# Exploring substitutions in a minibinder against a viral glycosidase-like protein

The starting design is a 64-residue minibinder that lays two helices and a strand against its target, a mannosyl-glycoprotein endo-beta-N-acetylglucosamidase-like domain-containing protein from Prokaryotic dsDNA virus sp. All structures and outcomes here are computed predictions, not laboratory measurements.

Target: MNYAQILNEAHEAGMVAGSAKVPAPMVVTERANPVDDSSEVKNQWVVPSGVCGFAYVITNEHGNGKFVKYLKSIGEGRKYYYGGHYAKYVREFGQSYEQKMAYADAYAQVLQNYGIKAYSDGRLD

Starting design: DRREELRLRRELQDLRNQLAAMKASEEGVDPAEHRAVVDRVLKVGAELIIVIPEPVTVNIWIPN

Structure prediction before any mutation:
């Protein structure tokens, strides 16, 4: 099993999925009366990247197994607090939680297609 | 899903009501308390976007 080739395929799938994801914007409206949607808008701003957050791919392969050892050789494979090891910490897509999760989901799916135990996870900032 | 969306929408309404009570307060508004409520509005709004994957508008009030 060529792990370098598998991770490159996973990255490519992640980039396709993340790039295709259009984050839902959050519009923050400062109103004169917060319970009256017709009251004066004093300020409004849009977060065009959508919600901010972090995403990663976690593997449940054994820590002494070939895959986790390979991950450590390329600077990944740190222990995840809730069990397993980081296969990929998503640095792509700036702050966009939605794009990062789309990347992580696709990345994990490619690993699963090769029989590697993996799933995506994340947290909002 | 649908239950989580309803919970988040109810929480947003509760937070809007808290801001309205702050606005109506004759004693003035504790800045730390106000900031905590606004931060919670933003966080609940972000959670709602994830649940319904649609644009969300949240409403806040800021004292002068």
């Amino acid at each position: 099993m060529n792990y370098a080739q598998i991770l490159n395929e996973a990255h490519e799938a992640g980039m396709v999925a993340g790039s295709a994801k259009v984050p839902a914007p959050m519009v923050v409206t400062e109103r004169a009366n917060p319970v009256d949607d017709s009251s004066e808008v004093k300020n409004q701003w849009v977060v065009p990247s959508g919600v901010c957050g972090f995403a990663y791919v976690i593997t449940n392969e054994h820590g002494n197994g070939k895959f986790v050892k390979y991950l450590k050789s390329i600077g990944e494979g740190r222990k995840y607090y809730y069990g397993g090891h980081y296969a990929k910490y998503v640095r792509e897509f700036g702050q966009s939680y939605e794009q990062k999760m789309a990347y992580a989901d696709a990345y994990a799916q490619v690993l699963q297609n090769y029989g590697i135990k993996a799933y995506s996870d994340g947290r909002l900032d | 899903d649908r239950r989580e969306e309803l919970r988040l929408r109810r929480e947003l309404q509760d937070l809007r009501n808290q801001l309205a009570a702050m606005k109506a307060s004759e004693e003035g508004v504790d800045p730390a308390e106000h900031r905590a409520v606004v931060d919670r509005v933003l966080k609940v709004g972000a959670e709602l976007i994830i649940v319904i994957p649609e644009p969300v508008t949240v409403n806040i009030w800021i004292p002068n």

The binder's strand pairs with the target's through backbone hydrogen bonds to target Val27, Thr29 and Arg31. Its first helix meets the target loop carrying Pro34 and Val35, while its second covers a largely hydrophobic patch around target Met26, Val51 and Leu124.

Each design is compared with the baseline, the best so far. Residues are the binder's unless marked as the target's.

## Gly45→Trp

Gly45, in the second helix, grazes target Met26. With tryptophan, predicted affinity is much lower. No reliable binding pose emerges, probably because the large ring has no room.

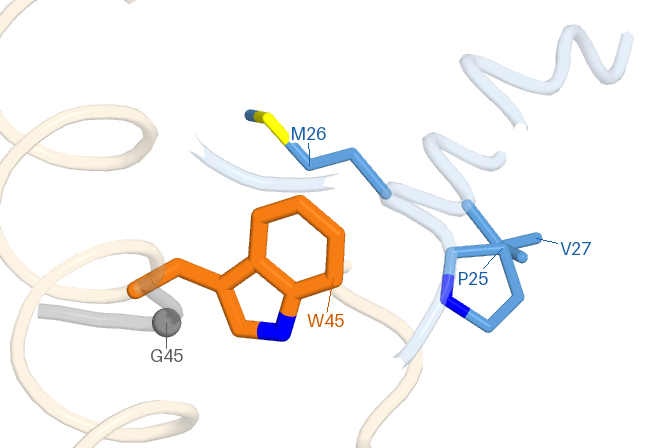
Gly45→Trp near target Pro25, Met26 and Val27, with the old residue gray, the new orange and the target's blue. In every panel, a dashed line is a polar contact in that particular model; the description keeps to bonds found in a majority of the models.

## Lys23→Tyr

Lys23, in the first helix, skims target Ala32, Asn33 and Pro34. Tyrosine weakens the modelled interaction and leaves the binder's placement uncertain. A rigid ring may fit poorly beside this loop.

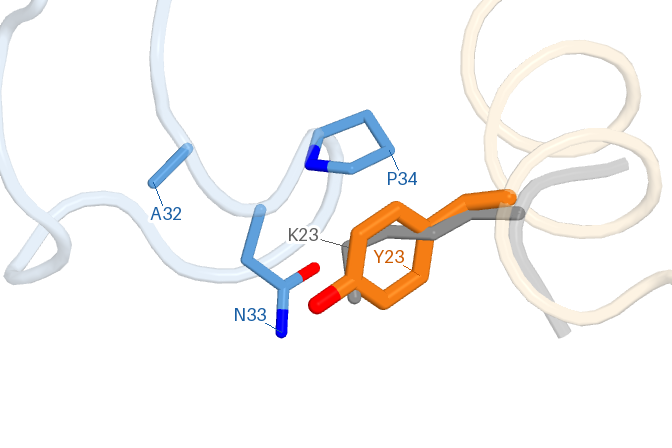
Lys23→Tyr beside target Ala32, Asn33 and Pro34.

## Ile60→Met

On the strand, Ile60 rests against target Val28, Glu30 and Trp45. Methionine lowers predicted affinity. It keeps the backbone hydrogen bonds but packs only against target Val28, which Leu42 no longer covers. A beta-branched side chain, one that forks near the backbone, may support this position better.

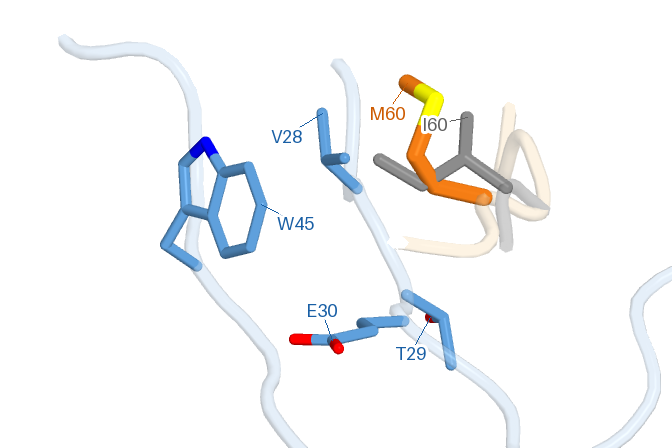
Ile60→Met with target Val28, Glu30 and Trp45.

## Gln18→Leu, Leu19→Ala and Ile49→Ser

In the first helix, Gln18 has no lasting contact and Leu19 meets target Pro34; in the second, Ile49 covers target Met26 and Val51. The modelled interaction gets much weaker, with no dependable pose. Trimming hydrophobic contacts from both helices is a plausible cause, though the effects cannot be separated.

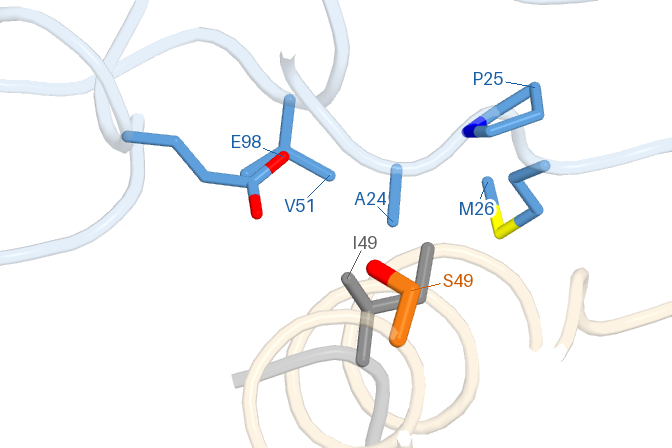
Ile49→Ser near target Met26 and Val51.

## Asn17→Asp

Asn17 brushes target Val35 from the first helix. Predicted affinity is about the same with aspartate. Contact stays marginal, suggesting this position contributes little.

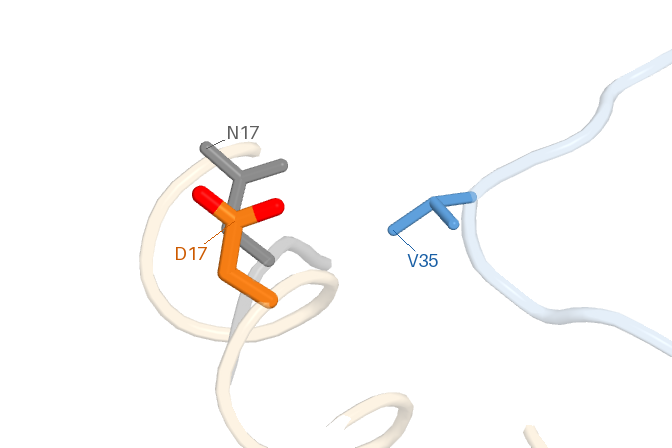
Asn17→Asp beside target Val35.

## Leu19→Ile

Leu19 sits against the ring of target Pro34. Its isomer makes the modelled interaction weaker. Isoleucine still reaches the proline, but target Arg31 loses its packing with Asn59 and its backbone hydrogen bond with Ile60. The altered shape may nudge the strand.

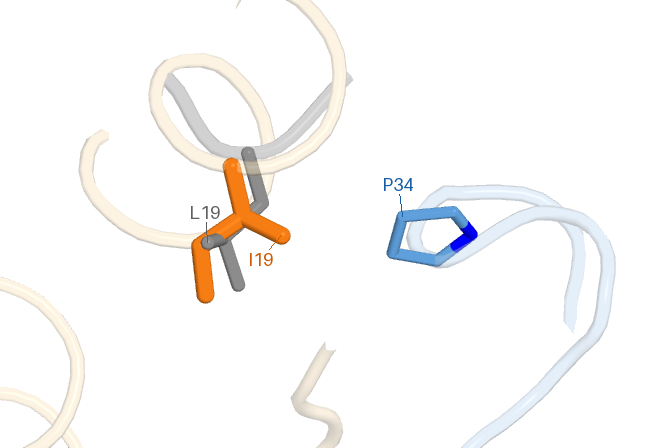
Leu19→Ile beside target Pro34.

## Arg16→Glu, Pro55→Tyr and Ile60→Met

Arg16, in the first helix, hydrogen-bonds to the backbone of target Pro34, touches target Val35 and forms a salt bridge with target Asp37. Loop residue Pro55 meets target Pro25, and Ile60 lies against the target strand. Predicted affinity falls sharply, and no convincing pose remains. Glutamate may repel target Asp37, but methionine is already unfavorable alone.

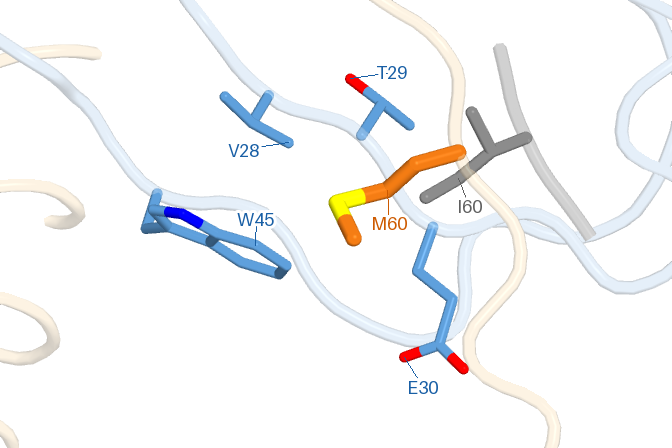
Ile60→Met near target Val28, Glu30 and Trp45.

## Leu19→Ser, Ala20→Arg and Glu54→Lys

Leu19 and Ala20 cover target Pro34 and Val35, while loop residue Glu54 grazes target Ala24. The modelled interaction becomes much weaker, and the binder cannot be placed reliably. Polar side chains probably suit that nonpolar pair poorly, although no substitution is isolated.

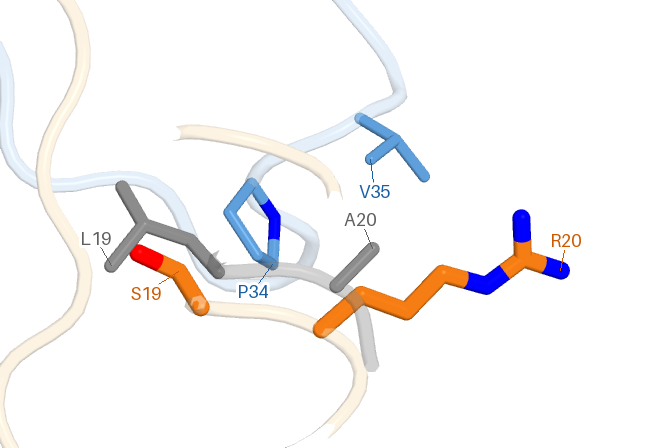
Ala20→Arg and Leu19→Ser with target Pro34 and Val35.

## Ile62→Arg

Just beyond the strand, Ile62 leans on target Glu30. Arginine leaves predicted affinity essentially unchanged. It keeps that contact and adds a salt bridge, whose value may be offset by the cost of shedding water.

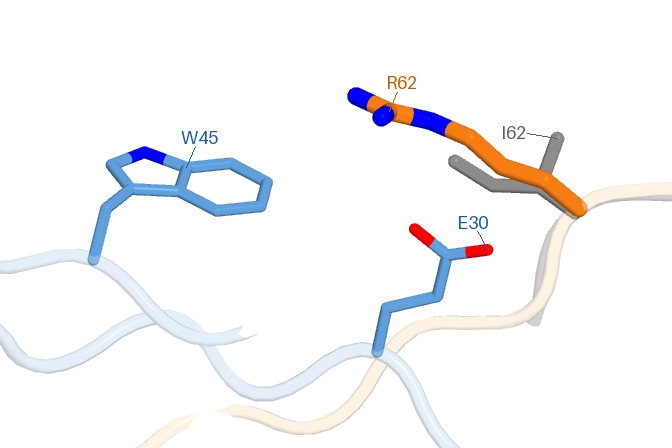
Ile62→Arg with target Glu30 and Trp45.

## Ile49→Phe

Ile49 nestles against target Met26 and Val51. Phenylalanine greatly weakens the modelled interaction, leaving no trustworthy pose. The ring is hydrophobic but probably too bulky.

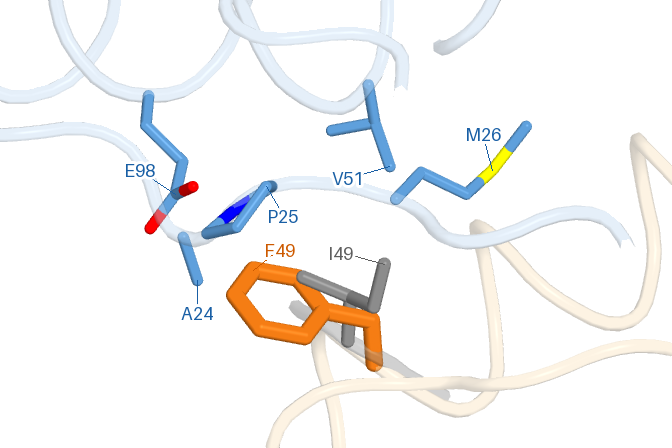
Ile49→Phe near target Met26 and Val51.

## Ile49→Val

Valine shortens the same side chain facing target Met26 and Val51. Predicted affinity holds steady. Packing shifts to target Ala24, and Pro55 and Val56 lose their contacts with target Pro25. Modest shrinkage seems tolerable; the starting design remains the baseline.

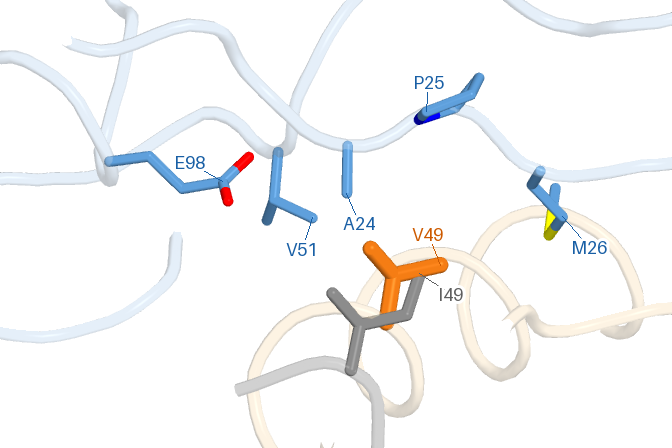
Ile49→Val near target Ala24, Met26 and Val51.

## Pro53→Gly

Pro53, in the loop between the second helix and the strand, hardly reaches target Ala24. With glycine, the modelled interaction gets stronger, and this design becomes the baseline. Glycine makes no persistent contact, so contacts do not explain the gain. A freer backbone may help helix and strand settle together.

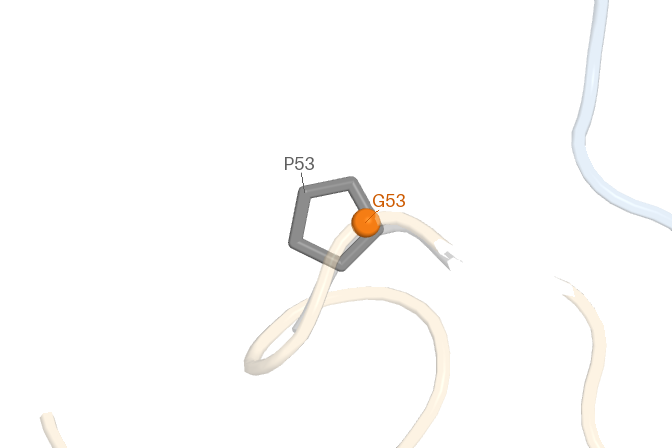
Pro53→Gly, with no target residue near enough to draw.

## Glu47→Asp

From the second helix, Glu47 lies against target Leu124. Predicted affinity is lower with aspartate. The shorter side chain keeps the charge but only grazes the leucine, suggesting that reach matters.

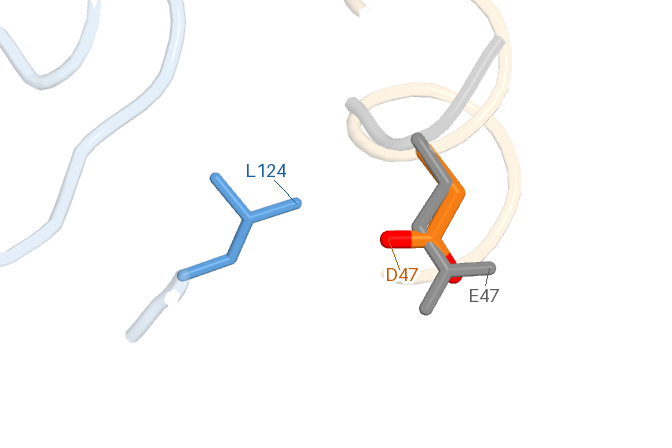
Glu47→Asp beside target Leu124.

## Val58→Leu

On the strand, Val58 touches target Met26 and Val28 and hydrogen-bonds to the backbones of target Val27 and Thr29. Leucine strengthens the modelled interaction and joins Gly53 in the baseline.

It keeps those bonds and the contact with target Val28. Pro55 now reaches target Ala24 and Asn59 bonds to target Asp37, while Val56 and Thr57 release target Val27 and Ile60 leaves target Trp45. The larger side chain may reseat the strand favorably.

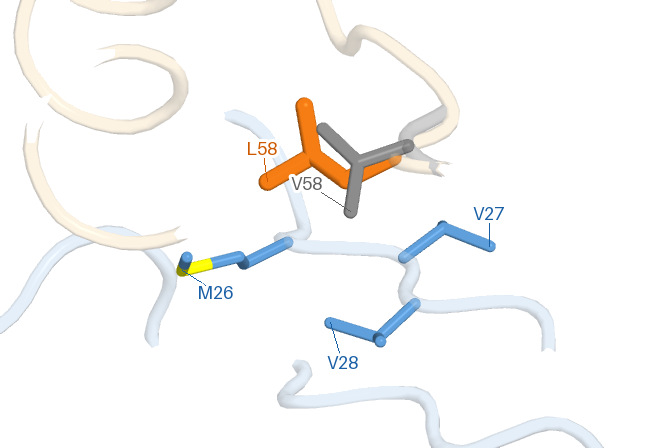
Val58→Leu with target Met26, Val27 and Val28.

## Ile62→Phe

Ile62 still rests on target Glu30. Predicted affinity is much the same with phenylalanine, so isoleucine stays. The ring meets the same glutamate, apparently adding little.

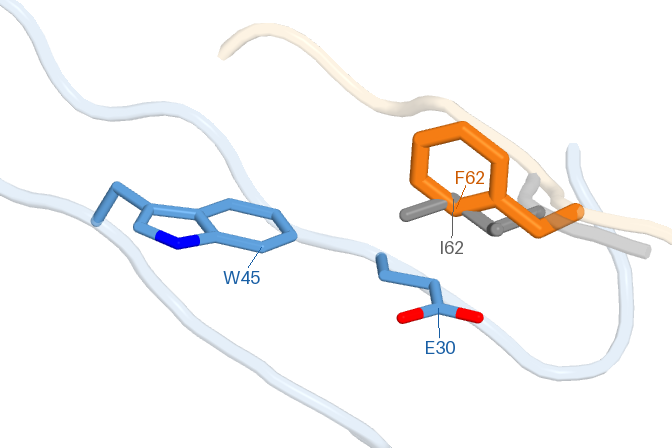
Ile62→Phe with target Glu30 and Trp45.

## Lys23→Ser

Lys23 lightly touches target Ala32 and Pro34. Serine makes no real difference to the modelled interaction and is not kept. It only brushes the proline; its tolerance suggests that tyrosine's problem is bulk rather than lost charge.

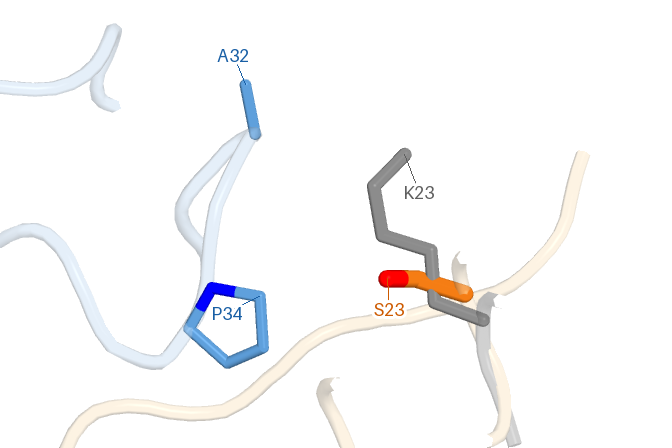
Lys23→Ser beside target Ala32 and Pro34.

## Gly53→Val

In the current baseline, Gly53 just grazes target Ala24. Valine brings predicted affinity down. It makes only glancing contact with target Lys21 and Glu98 and, like proline, probably restricts a loop that benefits from flexibility.

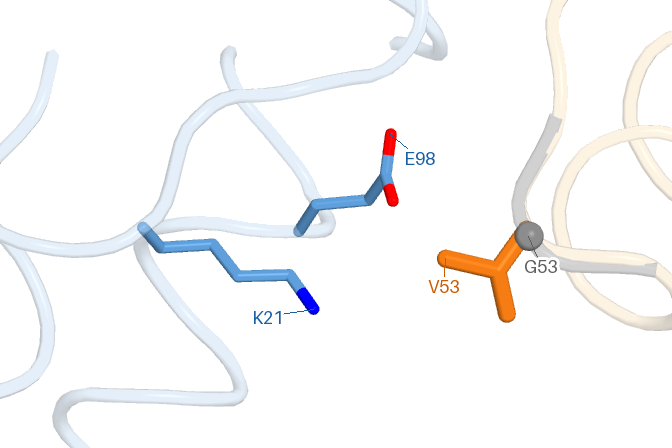
Gly53→Val near target Lys21 and Glu98.

## Arg16→Trp, Ile60→Val and Ile62→Phe

Arg16 engages target Pro34, Val35 and Asp37; Ile60 covers target Val28 and Glu30; Ile62 also meets that glutamate. Predicted affinity is higher, and all three substitutions enter the baseline.

Trp16 gives up the salt bridge and merely skims the target loop, while Val60 keeps only its backbone bonds. However, Phe62 packs against target Glu30 and Trp45, and its backbone hydrogen-bonds to the glutamate. Lys23 and Asn59 gain hydrogen bonds to the backbones of target Ala32 and Pro34, respectively. Since Ile62→Phe alone is neutral, the smaller Val60 may make room for its ring, but no single substitution can take the credit.

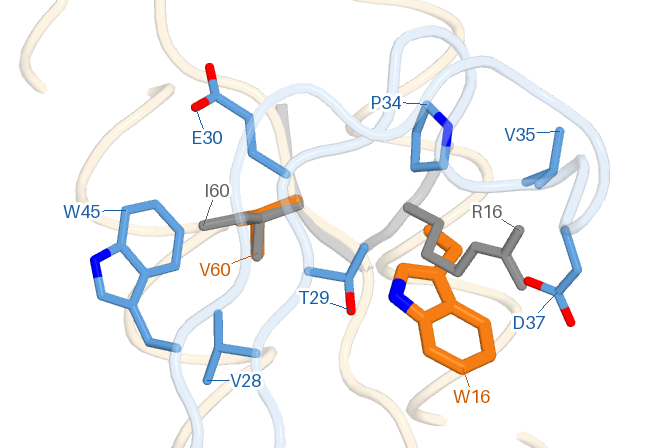
Ile60→Val and Arg16→Trp with target Val28, Glu30, Pro34, Val35, Asp37 and Trp45.

## Pro55→Tyr

Pro55 sits against target Pro25. With tyrosine, the modelled interaction is about as strong, so proline stays. The ring also reaches target Val27, and Val60 gains packing with target Val28 and Glu30, but Lys23 loses its hydrogen bond. These shifts may cancel.

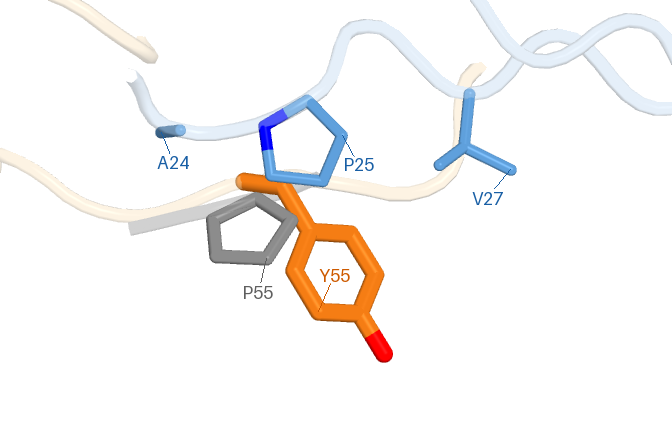
Pro55→Tyr with target Ala24, Pro25 and Val27.

## The final design

The best design carries Arg16→Trp, Pro53→Gly, Val58→Leu, Ile60→Val and Ile62→Phe. Its predicted affinity is much higher than the starting design's, and its interface is modelled with confidence.

Final sequence: DRREELRLRRELQDLWNQLAAMKASEEGVDPAEHRAVVDRVLKVGAELIIVIGEPVTLNVWFPN

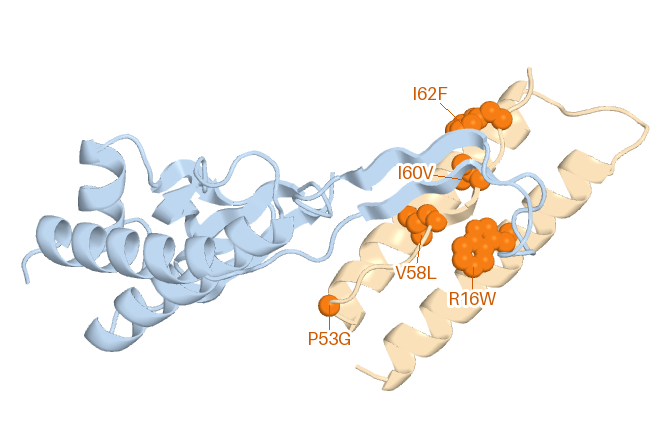
The final complex, with the target pale blue, the binder pale orange and the changed side chains as orange spheres.

## What this target wants

The predictions favor a strand whose positions 58 and 60 pair with the backbones of target Val27, Thr29 and Arg31. Leucine suits 58, a beta-branched residue seems to suit 60, and Asn59 supplies hydrogen bonds. Glycine is preferred at 53 in the preceding loop. Phe62 reaches target Trp45 when accompanied by Trp16 and Val60.

Around the strand, they favor closely fitted nonpolar side chains: Leu19, Ala20 and Trp61 on target Pro34 and Val35, Leu42 on target Val28, and Ala46, Ile49 and Ile50 around target Val51. Valine also serves at 49, while position 47 benefits from glutamate's reach to target Leu124.

The predictions argue against large rings at 23, 45 and 49, isoleucine at 19, methionine at 60 and, less certainly, polar replacements at 19, 20 and 49. Salt bridges appear secondary to shape: adding one at 62 leaves predicted affinity unchanged, and the best design does without the one at 16.